# Mutating a nanobody against a Bacteroidota reactive intermediate/imine deaminase

Target deaminase: MANKTPVFHPHVKDGFKSPAYSPGVICDGWLYVSGQTPIDYPSGQVMLGTIESETRKVMSNILEILEGAGCSFDDVVKTTVHLADIADFEIYNAVYASYFTGVLPARTTVQSVLNRGIKVEIDVVAKVPEQ

Starting nanobody, numbered sequentially: QVQLVETGGGLVQAGGSLRLSCAASGRSIRHFIMAWFRQAPGTEREFVALIYRRGKTDYADSVKGRFVISRDNDKNMAYLQMNSLKSEDTAIYYCGALPYITLPTISGPDSYDYWGQGTQVTVSS

In silico complex, binder last:
Amino acid sequence: MANKTPVFHPHVKDGFKSPAYSPGVICDGWLYVSGQTPIDYPSGQVMLGTIESETRKVMSNILEILEGAGCSFDDVVKTTVHLADIADFEIYNAVYASYFTGVLPARTTVQSVLNRGIKVEIDVVAKVPEQ
Amino acid sequence: QVQLVETGGGLVQAGGSLRLSCAASGRSIRHFIMAWFRQAPGTEREFVALIYRRGKTDYADSVKGRFVISRDNDKNMAYLQMNSLKSEDTAIYYCGALPYITLPTISGPDSYDYWGQGTQVTVSS
């Protein structure tokens, strides 16, 4: 039986826990991070903006969840990126790429209908550093 | 199991400085987020500072700019440098540890799995 450990953003408004998903789950040494949006967790507000600003906020949210599991972007092996408009690819890609300095993760980027008017949503899989 | 022991507390005049140490044994602190909490008589244990495994820090508003948390994984130590001390900083200071952020808050003492016995800090006017 595989044990699952939830990982949360450290500063969620009112300590809210979704009834439907975990922000991250550790299982067998792997961290699966739910699709992150440009939400500001302390206020609970979705921070709509340019593709550039939304990508930065999404990556920041991912990093805070990674850090809660002892990970950094260097531990990420797979990313999945959903863009509202594929024409935003080049701007999103430039921001996204700035977060990686070593062996780059495997990636899928696709166009999707996204919730709440956001321009980008990203999930990642990371290897949790040895305990 | 990790065991935590705080040292460095004492009596200090307002405006002064102290450095608290948290010595760990049994396991390496490289596997833990480390934190400091404090408790004054008649109050709940209150969050002071934490340091993530990779070095990111977070502080209670009341100590920002005056306190600095740090870690030395090779020595198995965490530290709290306390500067510009005020009388309201008087408390027993506790070192705590947890491996992962498993609740949507870091400020509650129930989030932490391991605690030291505490060290008294008294700030006189």
């Amino acid at each position: 039986m595989a044990n699952k450990t939830p990982v949360f953003h450290p500063h969620v408004k009112d300590g809210f826990k979704s009834p439907a998903y975990s922000p991250g789950v550790i299982c067998d040494g792997w961290l699966y991070v739910s699709g992150q949006t440009p939400i500001d967790y302390p206020s609970g507000q979705v921070m709509l903006g340019t593709i550039e600003s939304e990508t930065r906020k999404v990556m920041s949210n991912i990093l805070e969840i990674l850090e809660g599991a002892g990970c950094s972007f260097d531990d990420v092996v797979k990313t999945t990126v959903h863009l509202a408009d594929i024409a935003d690819f080049e701007i999103y890609n430039a921001v996204y790429a700035s977060y990686f300095t070593g062996v780059l993760p495997a990636r899928t980027t696709v166009q999707s209908v996204l919730n709440r008017g956001i321009k980008v949503e990203i999930d990642v899989v990371a290897k949790v550093p040895e305990q | 199991q990790v065991q935590l022991v705080e040292t460095g507390g004492g009596l200090v005049q307002a405006g002064g400085s102290l450095r608290l140490s948290c010595a760990a044994s049994g396991r390496s602190i490289r596997h833990f987020i480390m934190a400091w909490f404090r408790q004054a008589p008649g109050t709940e244990r209150e969050f002071v500072a934490l340091i993530y495994r990779r070095g990111k820090t977070d502080y209670a508003d009341s100590v920002k700019g005056r306190f600095v948390i740090s870690r030395d994984n090779d020595k198995n130590m965490a530290y709290l440098q306390m500067n510009s001390l005020k009388s309201e900083d008087t408390a027993i200071y506790y070192c705590g540890a947890l491996p992962y952020i498993t609740l949507p808050t870091i400020s509650g003492p129930d989030s932490y799995d391991y605690w030291g016995q505490g060290t008294q800090v008294t700030v006189s006017s």

All structures and binding outcomes here are computed predictions, not measurements.

## CDR1 and the target's C-terminus

The first variant has leucine in place of the binder's Arg30, which only grazes target Glu130. Checked in silico, it looks like a wash, and the starting nanobody remains the parent sequence. Leu30 finds no lasting partner, suggesting that this position contributes little.

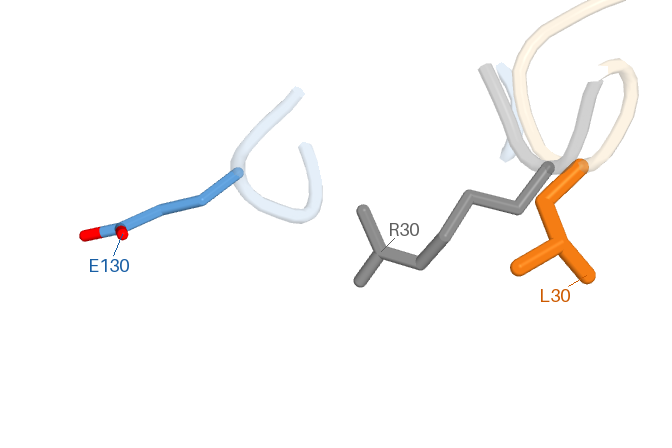
Leucine in place of Arg30 near target Glu130, with the old side chain gray, the new one orange and the target blue. Only one of the repeated predictions is pictured each time, with dashes for its possible hydrogen bonds; the discussion ignores those that don't recur across predictions.

## Where CDR2 and CDR3 meet the target

Next is asparagine in place of Thr105, a CDR3 residue that brushes target Pro10. The mutation helps predicted binding and joins the parent sequence. Asn105 touches Pro10 just as lightly, and binder Lys56 loses its salt bridge to target Glu64, so the contacts don't explain the gain.

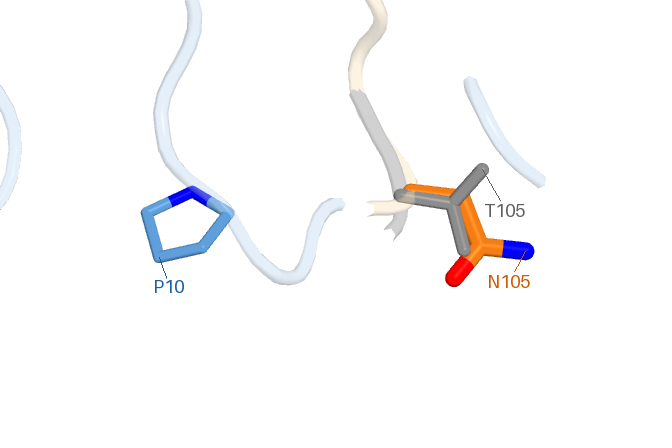
Asparagine in place of Thr105, beside target Pro10.

In CDR2, asparagine goes in place of Arg53, which rests against target Gly70. The computed result is a large loss relative to the parent sequence. Asn53 still meets Gly70, but hydrogen bonds vanish elsewhere: from binder His31 and Tyr100 to target Gln131, and from binder Pro104 to target Val12. The long arginine may help position the whole nanobody.

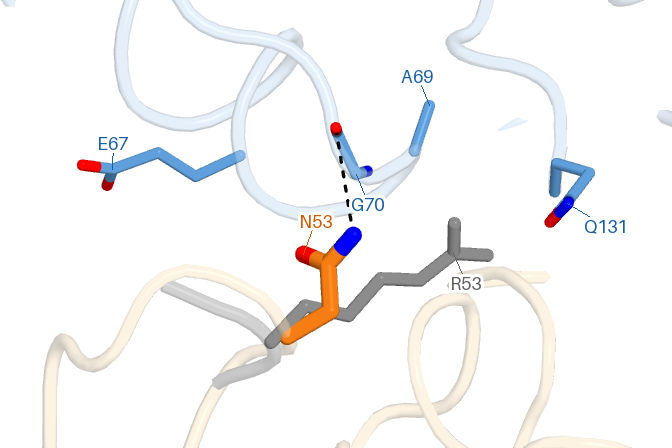
Asparagine in place of Arg53, with target Glu67, Ala69, Gly70 and Gln131.

CDR3's Ile101 forms backbone hydrogen bonds with target Phe8 and Gly68 and nestles against both, as well as Pro10. Bearing valine in its place, the binder is predicted to bind about as strongly, so isoleucine stays. Valine keeps all these contacts, and a smaller branched hydrophobe apparently suffices.

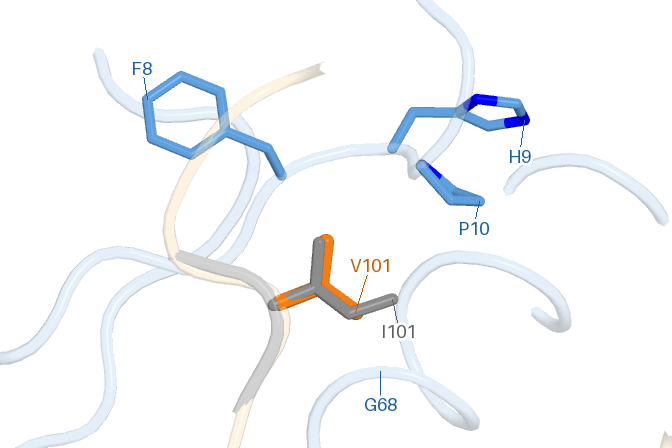
Valine in place of Ile101, among target Phe8, His9, Pro10 and Gly68.

Its neighbor Thr102 skims target Thr5, Pro6 and Phe8. With valine in place of Thr102, predicted affinity is lower. The same light contacts remain and offer no explanation. Since the two side chains are similar in shape, threonine's hydroxyl may matter for solvation or loop conformation.

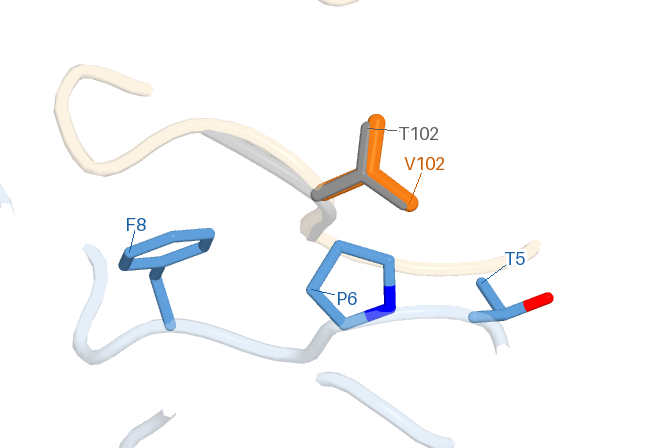
Valine in place of Thr102, near target Thr5, Pro6 and Phe8.

One variant combines arginine in place of Lys56, proline in place of Leu98 and valine in place of Ile101. CDR2's Lys56 forms a salt bridge with target Glu67, CDR3's Leu98 has no stable partner, and Ile101 sits against target Phe8, Pro10 and Gly68. In silico, this looks like a major downgrade. No reliable bound arrangement emerges, so there are no new contacts to interpret. Proline might distort CDR3, but its effect isn't isolated.

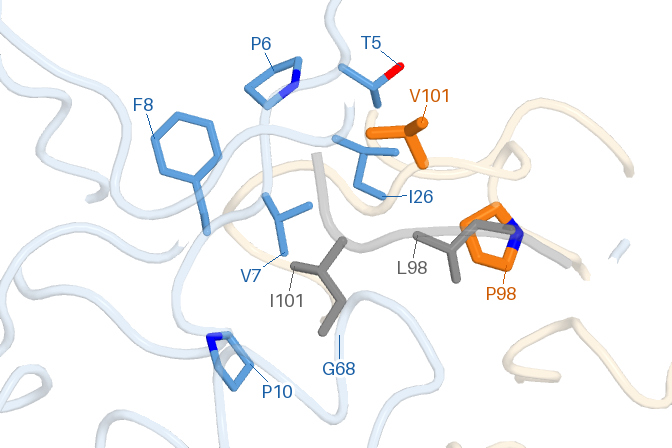
Valine in place of Ile101 and proline in place of Leu98, overlaid on the parent's pose near target Phe8, Pro10, Ile26 and Gly68.

Valine in place of Ile101 now comes with two CDR2 mutations, lysine in place of Arg54 and glutamate in place of Asp58. Arg54 hydrogen-bonds to the target's Gly70 backbone, touches Ser72 and pairs with Asp75, while Asp58 hydrogen-bonds to target His11. Together they help predicted binding, and all three are carried forward.

Lys54 keeps the salt bridge and lies against target Cys71 and Ser72, though the Gly70 bond is gone. Glu58 both bonds to and leans on His11, perhaps thanks to its longer reach. Val101 retains isoleucine's contacts and is neutral alone, so the gain probably involves CDR2, though neither mutation there can be singled out.

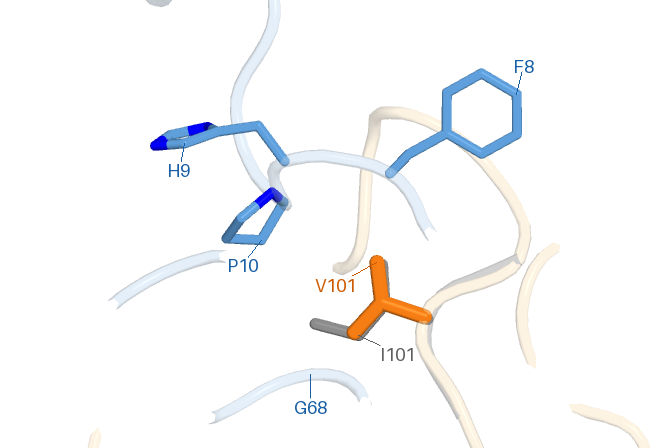
Valine in place of Ile101, with target Phe8, His9, Pro10 and Gly68.

Arginine in place of Lys56 is then examined alone, at a spot where lysine lies along target Glu67 and pairs with its charge. The computed result is parity with the parent sequence, which keeps lysine. Arginine makes the same contacts, so either cation seems adequate.

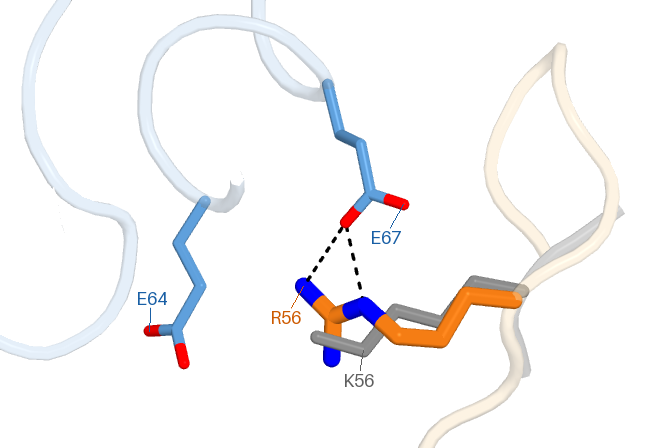
Arginine in place of Lys56, near target Glu64 and Glu67.

The same mutation is joined by methionine in place of Tyr100 and isoleucine in place of Pro104, both in CDR3. Tyr100 covers target Ile26 and Ala69 and hydrogen-bonds to Gln131. Pro104 tucks among target Phe8, Val12, Gly15 and Lys17, with a backbone hydrogen bond to Val12. Bearing all three, the binder is expected to bind far less strongly.

Arg56 holds its salt bridge, but Met100 retains only Ile26, and Ile104 keeps proline's neighbors without the backbone bond. Binder Arg27 also loses a hydrogen bond to Gln131. Either CDR3 mutation, or both, could be responsible.

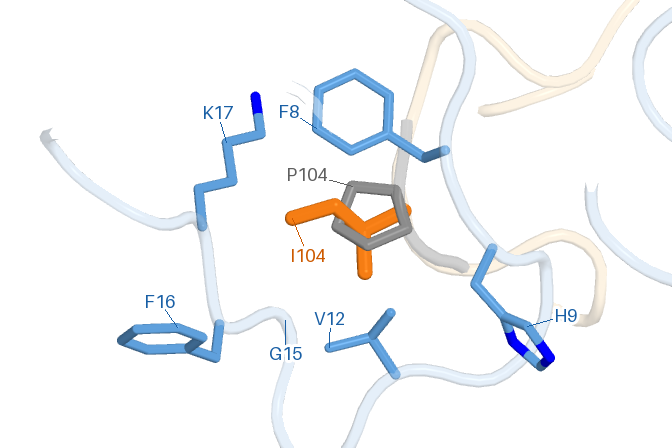
Isoleucine in place of Pro104, among target Phe8, Val12, Gly15 and Lys17.

Another variant pairs arginine in place of Lys56 with leucine in place of Pro99, a CDR3 residue that just reaches target Gly68. After these mutations, predicted affinity is higher, and both enter the parent sequence.

Arg56 still pairs with target Glu67, and Leu99 settles against target Gln131. Binder Arg53 gains a hydrogen bond to the Glu67 backbone and Tyr100 reaches target Val128, while Lys54 lets go of target Cys71, Ser72 and Asp75. Because Arg56 alone is neutral, leucine is the likely driver, perhaps by adding nonpolar surface and freeing the backbone from proline's ring.

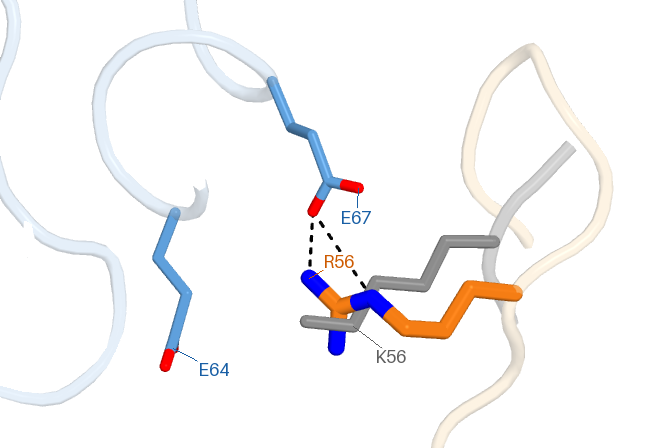
Arginine in place of Lys56, with target Glu64 and Glu67.

## CDR3 along the target's N-terminal loop, and CDR2 at the helix

Glycine goes in place of the binder's Asn105, which lightly touches target Pro10. Checked in silico, it looks like a downgrade. Gly105 skims target His9, Pro10 and Val12. Binder Tyr100, Val101 and Pro104 gain contacts with target Gln131, Phe8 and Phe16 respectively, but Val101 leaves Pro10 and Pro104 loses its Val12 hydrogen bond. Glycine may make this turn too flexible.

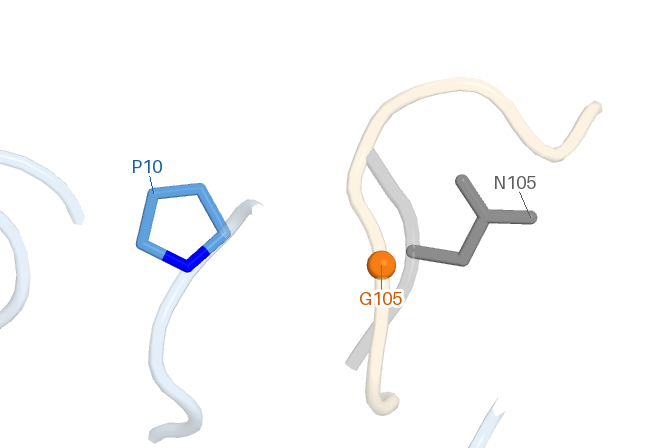
Glycine in place of Asn105, beside target Pro10.

Next come alanine in place of Leu98 and glycine in place of both Pro104 and Asn105. Of these, only the proline is firmly engaged, against target Phe8, Val12, Gly15 and Lys17. The combination badly hurts predicted binding. Neither Ala98 nor Gly104 holds a contact, and Gly105 only brushes target His9 and Pro10. Binder Leu103 moves onto Phe8 and Lys17, while Tyr100 loses target Val128. Removing the ring and loosening the loop is a plausible cause, though the mutations aren't separated.

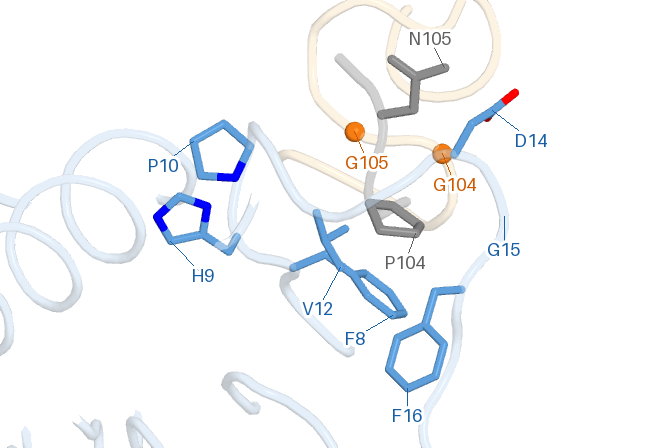
Glycines in place of Pro104 and Asn105, near target Phe8, Pro10, Val12 and Gly15.

A variant spanning all three CDRs has asparagine in place of Arg27, histidine in place of Arg56 and alanine in place of Leu103. Arg27 grazes target Gln131, Arg56 pairs with target Glu67, and Leu103 skims target Phe8, His9 and Lys17. The computed result is a loss relative to the parent sequence. Asn27 disengages, Ala103 no longer reaches Lys17, and His56 scarcely meets Glu67, which binder Tyr52 also leaves. Histidine is mostly uncharged at neutral pH, so the missing salt bridge may contribute.

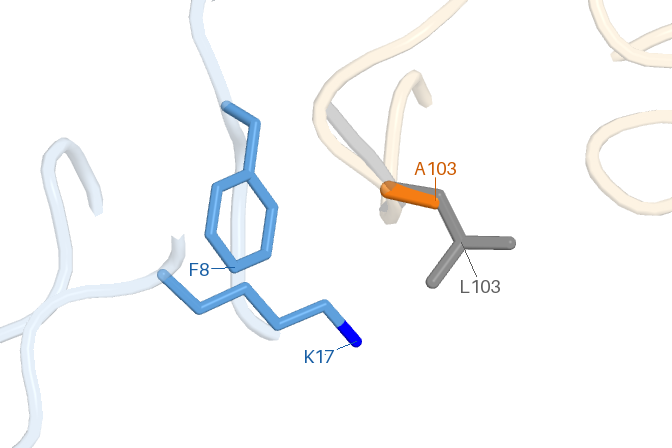
Alanine in place of Leu103, near target Phe8 and Lys17.

Now take asparagine in place of Arg56, tyrosine in place of Thr102 and methionine in place of Pro104. The old residues respectively pair with target Glu67, brush target Thr5, Pro6 and Phe8, and fill the niche beside target Val12. Bearing these mutations, the binder is predicted to bind far less strongly. It cannot be placed on the target with confidence, leaving lost charge, added bulk and altered loop shape as possible causes.

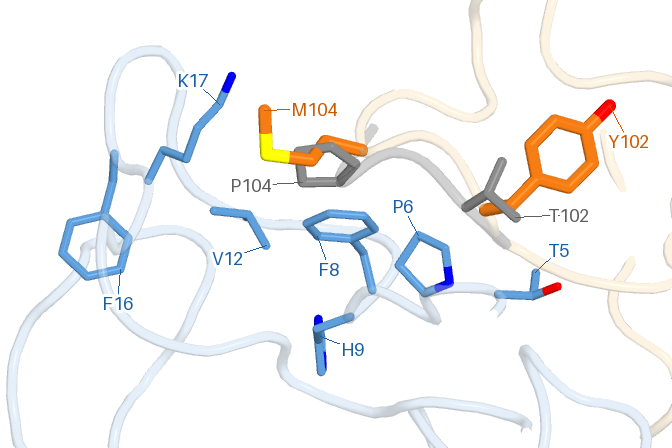
Methionine in place of Pro104 and tyrosine in place of Thr102, with target Thr5, Pro6, Phe8, Val12 and Lys17.

Arginine goes in place of the binder's Leu103, which lies loosely by target Phe8, His9 and Lys17. After this mutation, modelled affinity is lower. Arg103 brings a positive charge close to Lys17, so repulsion is the likely reason.

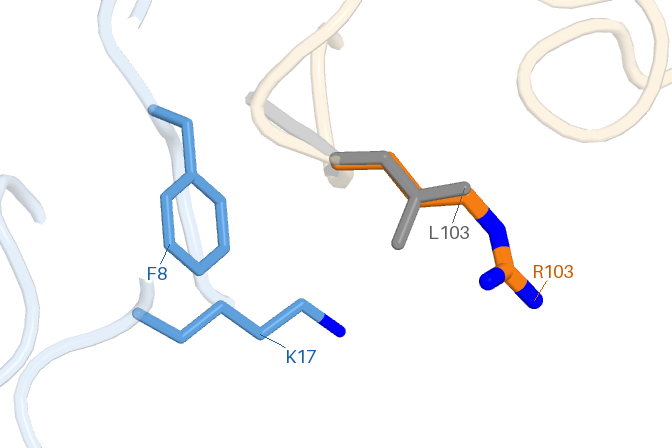
Arginine in place of Leu103, near target Phe8 and Lys17.

Another combination is arginine in place of Tyr52, serine in place of Val101 and methionine in place of Leu103. CDR2's Tyr52 leans on target Glu67, Val101 sits on target Pro10 and Gly68, and Leu103 grazes the target around Lys17. In silico, it looks like a downgrade. Arg52 forms salt bridges with target Glu64 and Glu67, binder Arg56 adds one to Glu64, and Met103 rests on Lys17. Ser101 keeps its backbone bonds but loses Pro10. That lost hydrophobic contact may outweigh the new charge pairs, although no mutation is isolated.

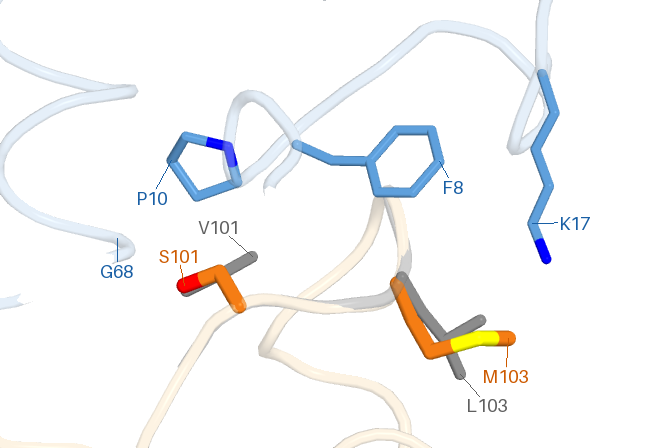
Serine in place of Val101 and methionine in place of Leu103, with target Phe8, Pro10, Lys17 and Gly68.

## The whole interface

The best design carries Lys54, Arg56, Glu58, Leu99, Val101 and Asn105, and is predicted to bind far better than the starting nanobody, with a confidently modelled interface.

Its sequence: QVQLVETGGGLVQAGGSLRLSCAASGRSIRHFIMAWFRQAPGTEREFVALIYRKGRTEYADSVKGRFVISRDNDKNMAYLQMNSLKSEDTAIYYCGALLYVTLPNISGPDSYDYWGQGTQVTVSS

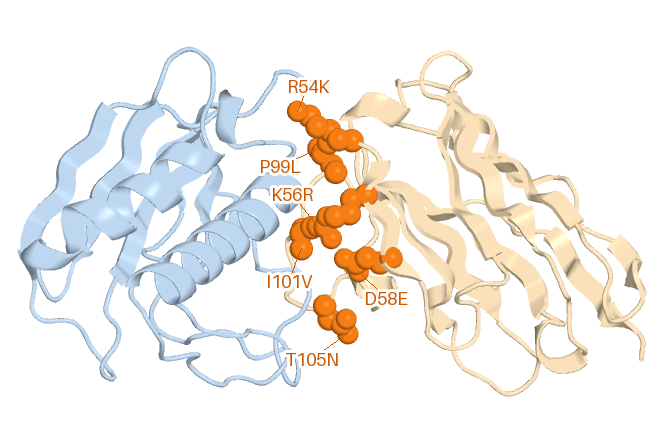
The final complex, with the target pale blue, the binder pale orange and side chains that differ from the start as orange spheres.

The predictions favor a CDR3 that combines backbone hydrogen bonds with nonpolar packing. That means valine or isoleucine at 101 against target Pro10 and Gly68, proline at 104 beside target Phe8 and Val12, tyrosine at 100 over target Ile26 and Ala69, and leucine at 99 by target Gln131. Polar Thr102 and Asn105 are preferred despite their faint contacts. In CDR2, the predictions favor tyrosine at 52, arginine at 53 and either lysine or arginine at 56 around target Glu67, with an acidic residue at 58 facing target His11.

They disfavor glycine in the turn at binder positions 104 and 105, a positive charge at 103 beside target Lys17, and combinations that replace Pro104 or make position 101 polar, even when new salt bridges form elsewhere.